Designing a minibinder against a cyanobacterial YbjN domain-containing protein

The target was a YbjN domain-containing protein from Cyanophyceae.

Target sequence: MRTFLADLLERLHPARSEAPSPEAVEALVEAVLESLGVEGARDESDEGVVWSLQVGSAPIEIALQTNEVLQEPTIEICAPILRLPAANLLAFYRRCLELNRIVVGCAIGVEDDVVMVAAERRLPGLDRAQFVEMLLNVASAADEFDDVLAAEFGAEKLGEEPDPPA

Starting binder sequence: MPFLSDDDYEELRRIVRRFLRNARRRGNPSGGPELDLLKLFIEEMYGLDEEEAEEILDEIIEEVEEEEEED

Co-folded model of the target and the binder:
């Protein structure tokens, strides 16, 4: 009887038995960045580890930190893409909401005056393939939406694009 | 390659099409780091080595470039 209840509780709380450790996730991120040829991206703080890299036009930040509200570690990938436009904010926000209906695995958000594409998840079930997919989702959406939204609203891009060669 | 479903292949084509269009606007017509990330994704999703993933990606790139020439 006690074994049955213990087994049931473990099935209801899979994070107890299947979550990779934060150390394992850290090593996973490092291995992926090494495969991409990224060096020197790592920065540590009281709250955890952050990596910074550039993918196409998008600056990308990866954060492995304890989410204090959830009381558990999460992995977040964030691409700041634009500063809020100076005008037409209602139309701009409407457009972001419309794009959020079609983007997969990430979302457009706003913090202060910064527009970003971000995804965040808990660690249970996270493996290398899922992390790579998460990174691709953010990078591809950031690359698509910075051009579209900057052109439509005259917004300042945060990731500088190189000018075409002369 | 018989490893990819039709749905998976079509999703990869959409992503490649978008990446190449944007890379072309930036003066990098062969793509860049985003295509390296996509190659890594193909490796992980299908259990392929780098050469196999690159071959698949190159085939998709060729098809997308042919489509754009017709438009």

All structures and binding outcomes described here were predicted by computation, and none was measured.

The first candidate carried N22F, in the binder's first helix, and was a poorer predicted binder than the starting design. Binder Asn22 had rested against target Asp143 and formed hydrogen bonds with it, including to its backbone. With phenylalanine there, the binder could no longer be placed on the target with confidence. A phenyl ring cannot donate such hydrogen bonds, so the change probably left an acidic group facing a bulky, nonpolar neighbour. The starting design remained the working design.

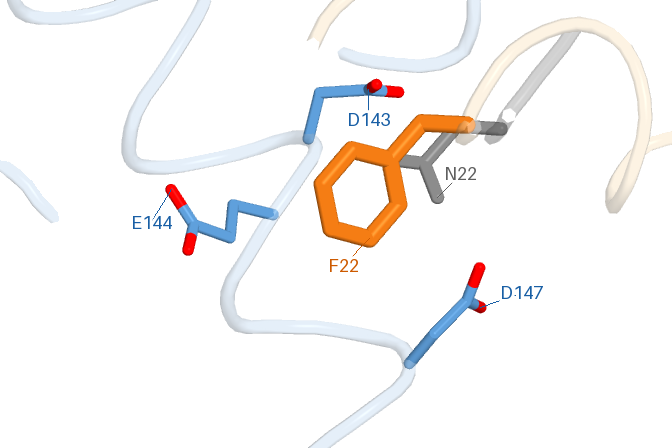
N22F is shown near target Asp143, Glu144 and Asp147, with the old side chain gray, the new one orange and the target's residues blue. Each close-up shows one of several predicted models, with close polar atoms joined by dashes; the text follows the consensus of the predictions, so the two can differ.

The change L37A, in the binder's second helix, was predicted to be severely damaging. Binder Leu37 had packed against target Leu36, Leu135 and Leu136, and the alanine version had no reliable binding pose. Alanine suits a helix well, but its methyl group cannot reach as far as leucine's branched side chain. The likely cost was a gap in a hydrophobic contact on which the interface depended. Leu37 was kept.

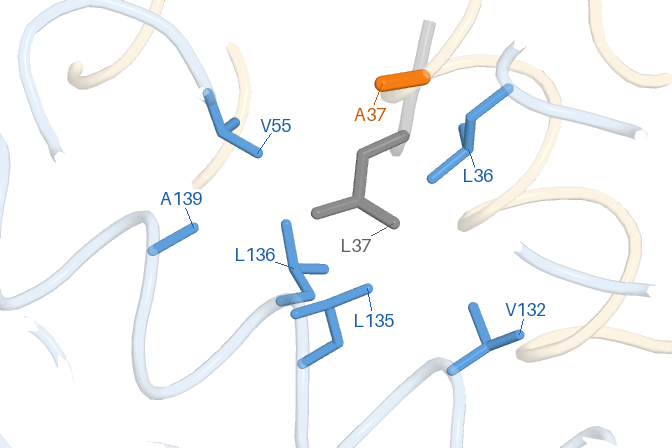
L37A is overlaid on the earlier design's pose, with target Leu36, Leu135 and Leu136 among the residues drawn.

With G27F, in the loop after the binder's first helix, predicted binding was reduced. Binder Gly27 had made no consistent contact with the target, yet replacing it left the complex without a trustworthy pose. Lost contacts therefore could not explain the result. Glycine can adopt backbone angles that are unfavourable for other residues, and the loop may have needed that freedom, or may have lacked room for a ring. The change was dropped.

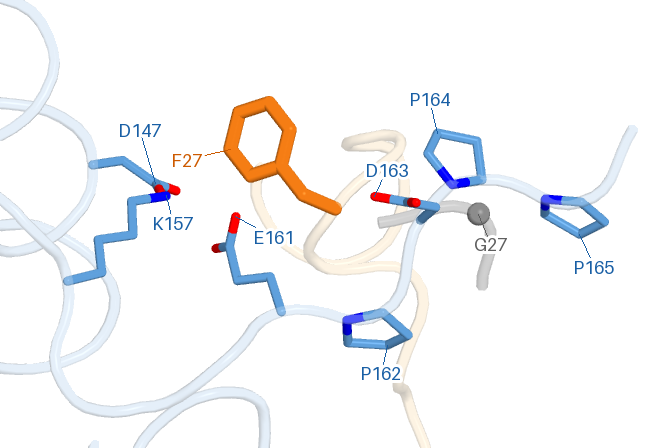
G27F is overlaid on the earlier design's pose, near target Asp147, Lys157 and Asp163.

Next came L40Y, in the second helix, which was far inferior by the score. Binder Leu40 had lain against target Ser35, Leu36 and Val132, a largely nonpolar patch spanning neighbouring helices. The tyrosine version could not be docked convincingly. Tyrosine is longer, flatter and more polar at its tip than leucine, so the patch seemed to favor a compact aliphatic group. The working design stayed as it was.

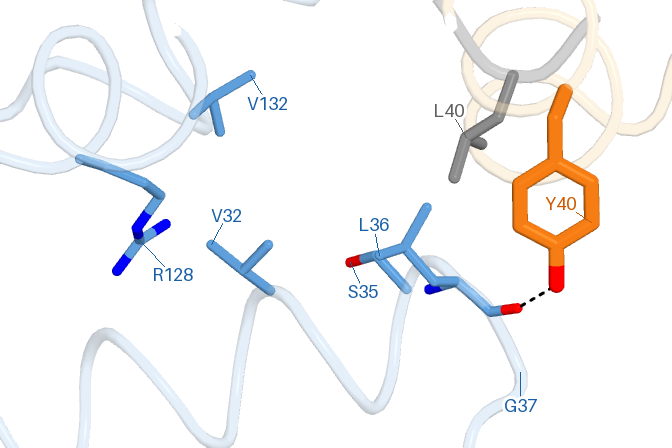
L40Y is shown beside target Ser35, Leu36 and Val132.

The candidate with D36N, also in the second helix, was a better predicted binder. Binder residue 36 only grazed target Leu36, whether it was aspartate or asparagine, and the differences appeared elsewhere. Binder Arg14 gained a salt bridge to target Glu144, binder Arg26 met target Gly56, and binder Met45 met target Glu133. Binder Glu34 no longer sat close to the like charge of target Asp143, although binder Phe41 lost touch with target Val132.

The local contact did not explain the gain. One possibility is that removing a negative charge, with little change in shape, let an acidic binder settle more comfortably against an acidic target. D36N entered the working design.

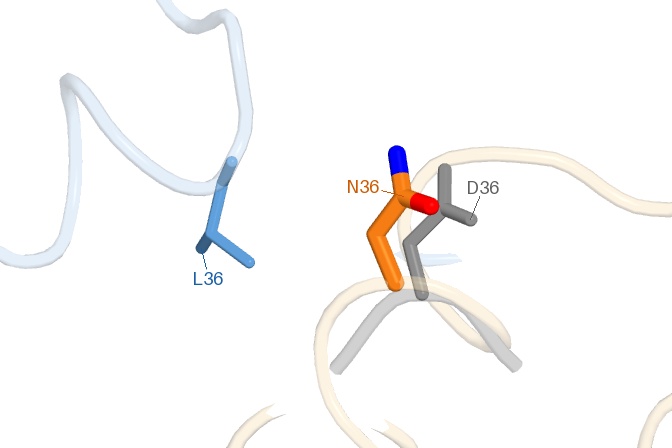
D36N is shown next to target Leu36.

L40E, in the second helix, was expected to hurt binding badly. In the working design, binder Leu40 packed against target Ser35 and Leu36, whereas glutamate gave no dependable pose. Burying a carboxylate costs the water that normally surrounds it, and this patch probably offered little in return. Together with the tyrosine result, this suggested that the position needed both the shape and the nonpolar character of leucine, which was retained.

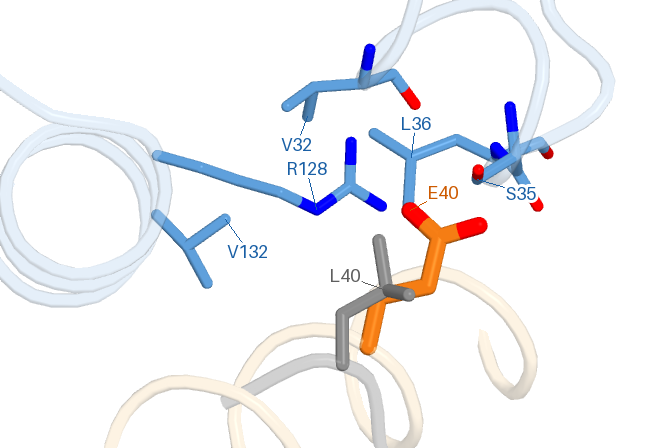
L40E is overlaid on the earlier design's pose, beside target Val32, Ser35, Leu36 and Val132.

With E66A, in the binder's third helix, predicted binding was essentially unchanged. Neither glutamate nor alanine at this position made a lasting contact with the target. Like D36N, the change removed a negative charge, so simply making the binder less acidic did not appear to be enough, and location probably mattered. It was not carried forward.

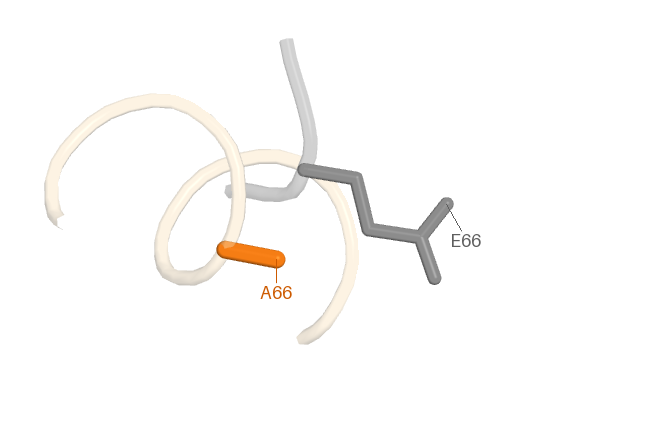
E66A is shown with no target residue close enough to be drawn.

The change F41Y, in the second helix, was predicted to be advantageous. Binder Phe41 had packed against target Glu133 and Leu136. Tyrosine kept those contacts and restored the one with target Val132. This site mixes nonpolar and charged side chains, which may suit a ring that can lie against the former while presenting a polar tip near the latter. No hydrogen bond from the hydroxyl was seen, however, so that explanation remained tentative. Tyr41 joined Asn36 in the working design.

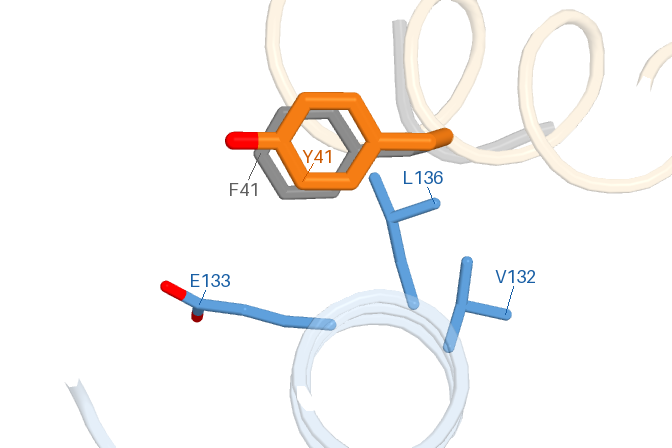
F41Y is shown against target Val132, Glu133 and Leu136.

The candidate carrying E44S, further along the second helix, was a much poorer predicted binder. Binder Glu44 had packed against target Arg128 and Ala129 and formed a salt bridge with Arg128. Serine, short and uncharged, kept only the Ala129 contact. Binder Met45 also came away from Ala129, and binder Glu34 lost a hydrogen bond to the backbone of target Gly56. These wider losses suggested that the salt bridge helped to position the whole helix. Glu44 stayed.

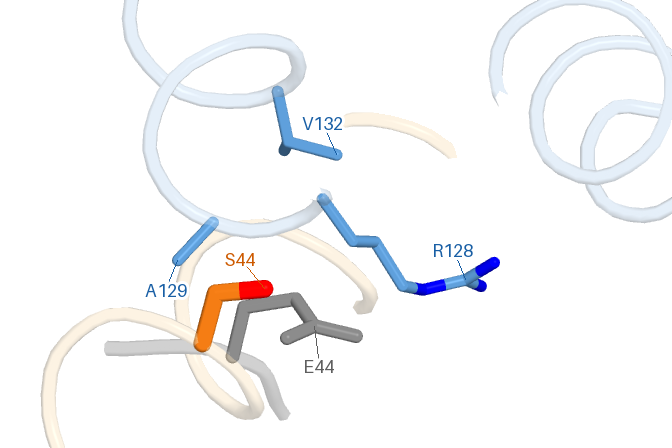
E44S is shown near target Arg128, Ala129 and Val132.

With P33V, near the start of the second helix, predicted binding was improved. Binder Pro33 had only brushed target Leu36 and Gln54. Valine packed against target Leu36, Val38 and Val55, where a helix, a loop and a strand come together. Proline's side chain curls back onto its own backbone, whereas valine projects a nonpolar fork that apparently fitted this hydrophobic corner more fully. P33V was added to the working design.

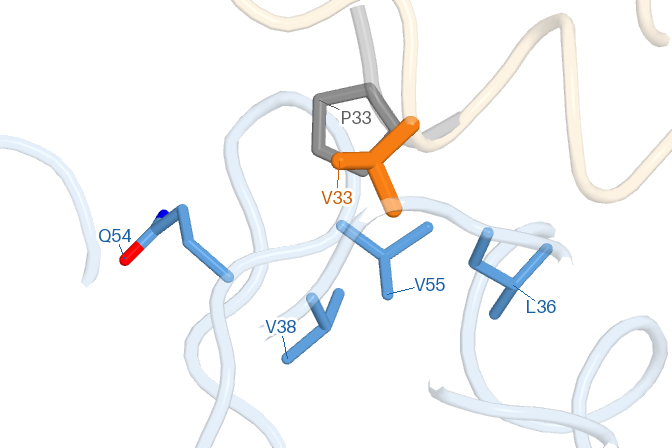
P33V is shown among target Leu36, Val38, Gln54 and Val55.

E44R, in the second helix, was predicted to be highly damaging. Like the glutamate it replaced, binder Arg44 packed against target Arg128 and Ala129, but the salt bridge to Arg128 became a close approach of positive charges. Binder Met45 also lost its contacts with target Ala129 and Glu133. Serine had removed both reach and charge, while arginine supplied reach with the opposite charge. Both results pointed to a need for an acidic partner for Arg128, and Glu44 was again kept.

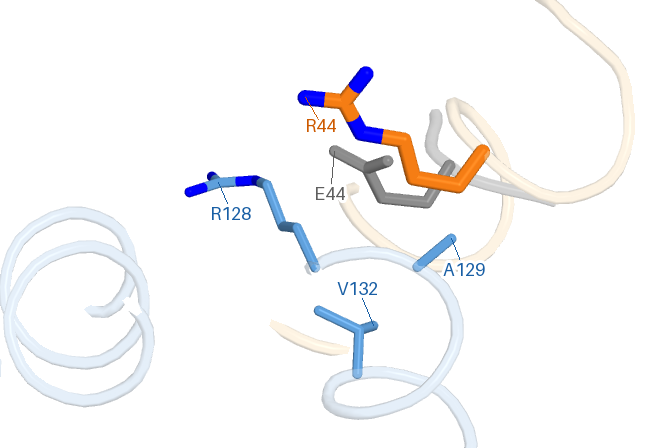
E44R is shown beside target Arg128 and Ala129.

The change I15F, in the first helix, was inferior by the score. Binder Ile15 had made only slight contact with target Ser140, and phenylalanine packed against both Ser140 and target Leu136. Elsewhere, though, binder Arg14 lost its salt bridge to target Glu144, and binder Glu34 lost its packing on target Val55. The larger ring may have nudged the binder out of its preferred seat, a reminder that a residue can gain contacts while the design as a whole loses ground. Ile15 was retained.

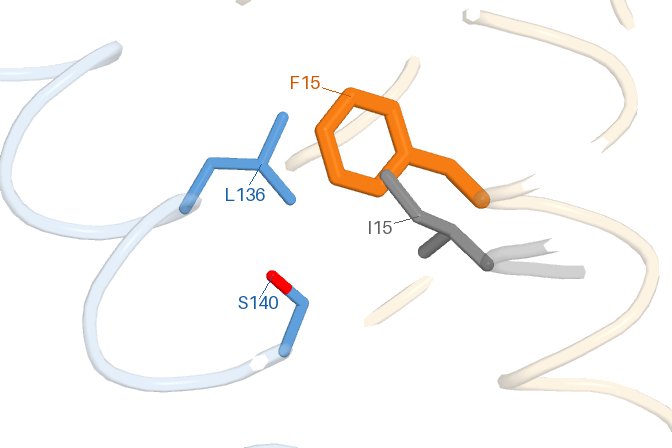
I15F is shown against target Leu136 and Ser140.

R14H, also in the first helix, was predicted to be tolerated, with no clear gain or loss. Binder Arg14 had formed a salt bridge with target Glu144, which the shorter, usually uncharged histidine scarcely reached. A salt bridge between binder Arg25 and target Glu160 disappeared too. These pairs evidently counted for less than the one at Glu44, perhaps because water competes well for exposed charges. The loss of the Arg14 bridge was thus unlikely to explain the I15F result alone. The working design kept Arg14.

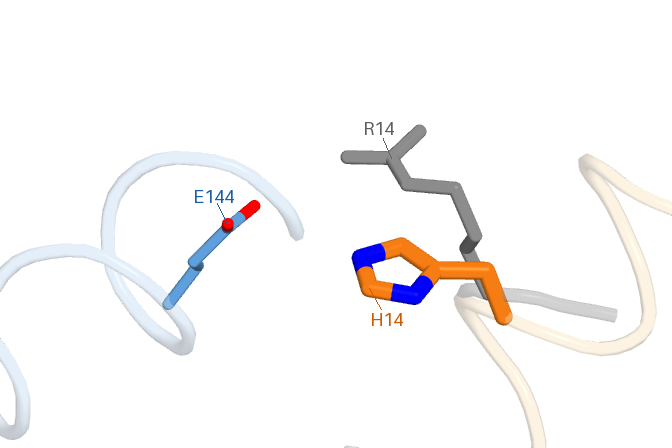
R14H is shown near target Glu144.

The candidate with N22R, in the first helix, was a poorer predicted binder. Binder Asn22 had packed against target Asp143 and hydrogen-bonded to it. Arginine formed salt bridges with target Asp143, Asp146, Asp147 and Glu160, and hydrogen bonds to target Ser57 and the Asp143 backbone. It also came near the positive charge of target Lys157. Meanwhile, binder Phe19 lost its packing on target Leu136 and Ser140, and binder Arg25 lost its bridge to Glu160.

The new polar contacts apparently did not repay the disturbed packing. Since phenylalanine had also done worse here, the position seemed best suited to a small polar residue, and Asn22 stayed.

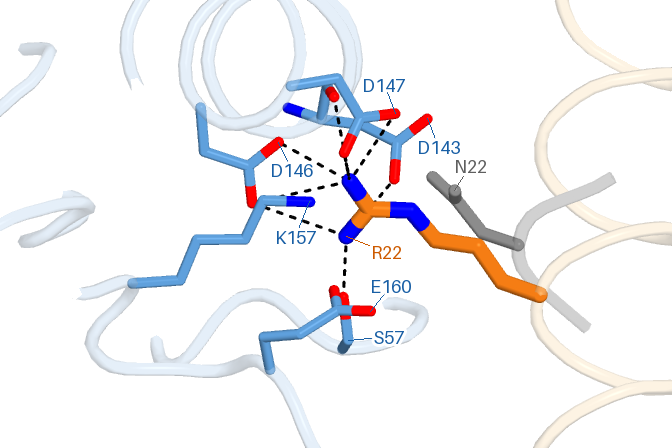
N22R is shown among target Ser57, Asp143, Asp146, Asp147, Lys157 and Glu160.

The change R26L, at the end of the first helix, was expected to help. In the starting design, binder Arg26 had formed a salt bridge with target Asp143, but in the working design it merely skimmed target Gly56 and Ser57. Leucine packed against target Ser57 and Glu160. In the adjoining loop, binder Ser30 gained packing on target Val55 and a hydrogen bond to the Gly56 backbone, while binder Asn22 gave up its packing on Asp143. Replacing a long, underused charged side chain with a compact one may have let the loop settle closer to the target. R26L was carried forward.

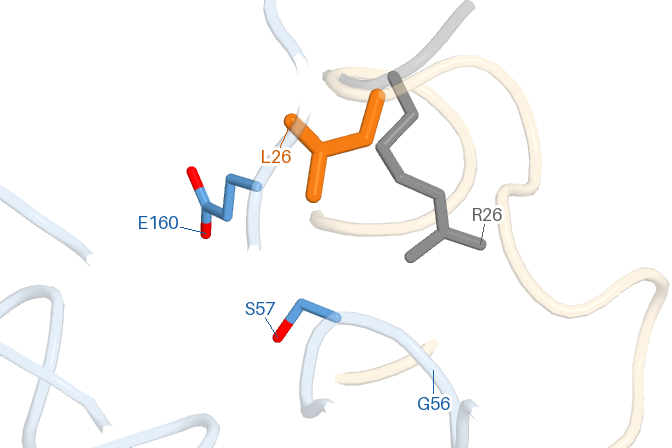
R26L is shown beside target Gly56, Ser57 and Glu160.

With F19W, in the first helix, predicted binding was reduced. Binder Phe19 had packed against target Leu136, Ser140 and Asp143. Tryptophan preserved these contacts and also reached target Ala139, so the contacts alone did not account for the decline. The larger ring system may have fitted less comfortably in a space that phenylalanine already filled. Phe19 was kept.

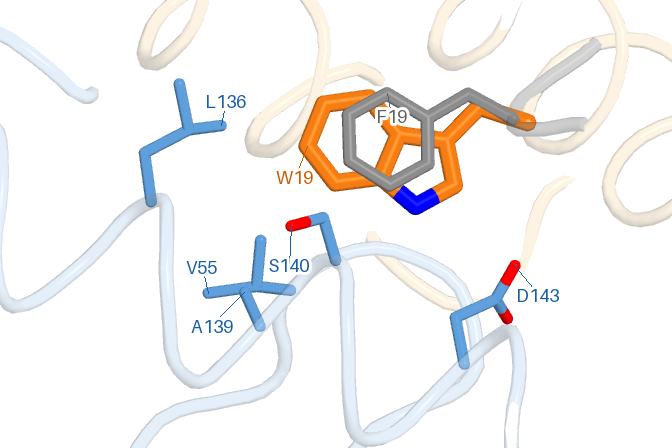
F19W is shown against target Leu136, Ala139, Ser140 and Asp143.

The best design overall combined D36N, F41Y, P33V and R26L. It was a far better predicted binder than the starting design, and its interface was modelled with confidence.

Final binder sequence: MPFLSDDDYEELRRIVRRFLRNARRLGNPSGGVELNLLKLYIEEMYGLDEEEAEEILDEIIEEVEEEEEED

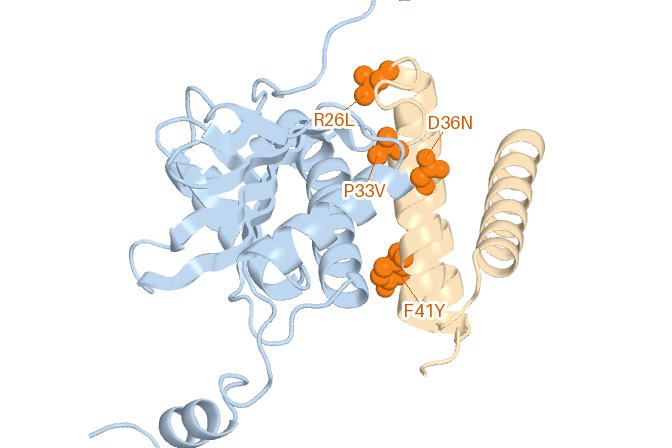
The whole final complex is shown with the target pale blue, the binder pale orange and the side chains that differ from the start as orange spheres.

The predictions favor a binder that covers the target's hydrophobic patch with side chains of well-matched size. The binder's second helix carries much of this contact, with Leu37 against target Leu36, Leu135 and Leu136, Leu40 against target Ser35 and Leu36, and Val33 in the corner formed by target Leu36, Val38 and Val55. Among the aromatic residues tried, tyrosine is preferred at binder position 41, beside target Glu133 and Leu136, and phenylalanine at position 19, over target Leu136 and Ser140.

Around that patch, the predictions favor an acidic residue at binder position 44 to pair with target Arg128, and a small polar residue at position 22 to hydrogen-bond with target Asp143. They also favor leucine at position 26, beside target Ser57, and neutral asparagine at position 36, which in the final model hydrogen-bonds to the backbone of target Leu36. They disfavor shrinking binder Leu37, putting a charge or an aromatic ring at position 40, removing or reversing the charge at 44, and adding bulk at 15, 19, 22 or 27, even where the larger side chain makes new contacts.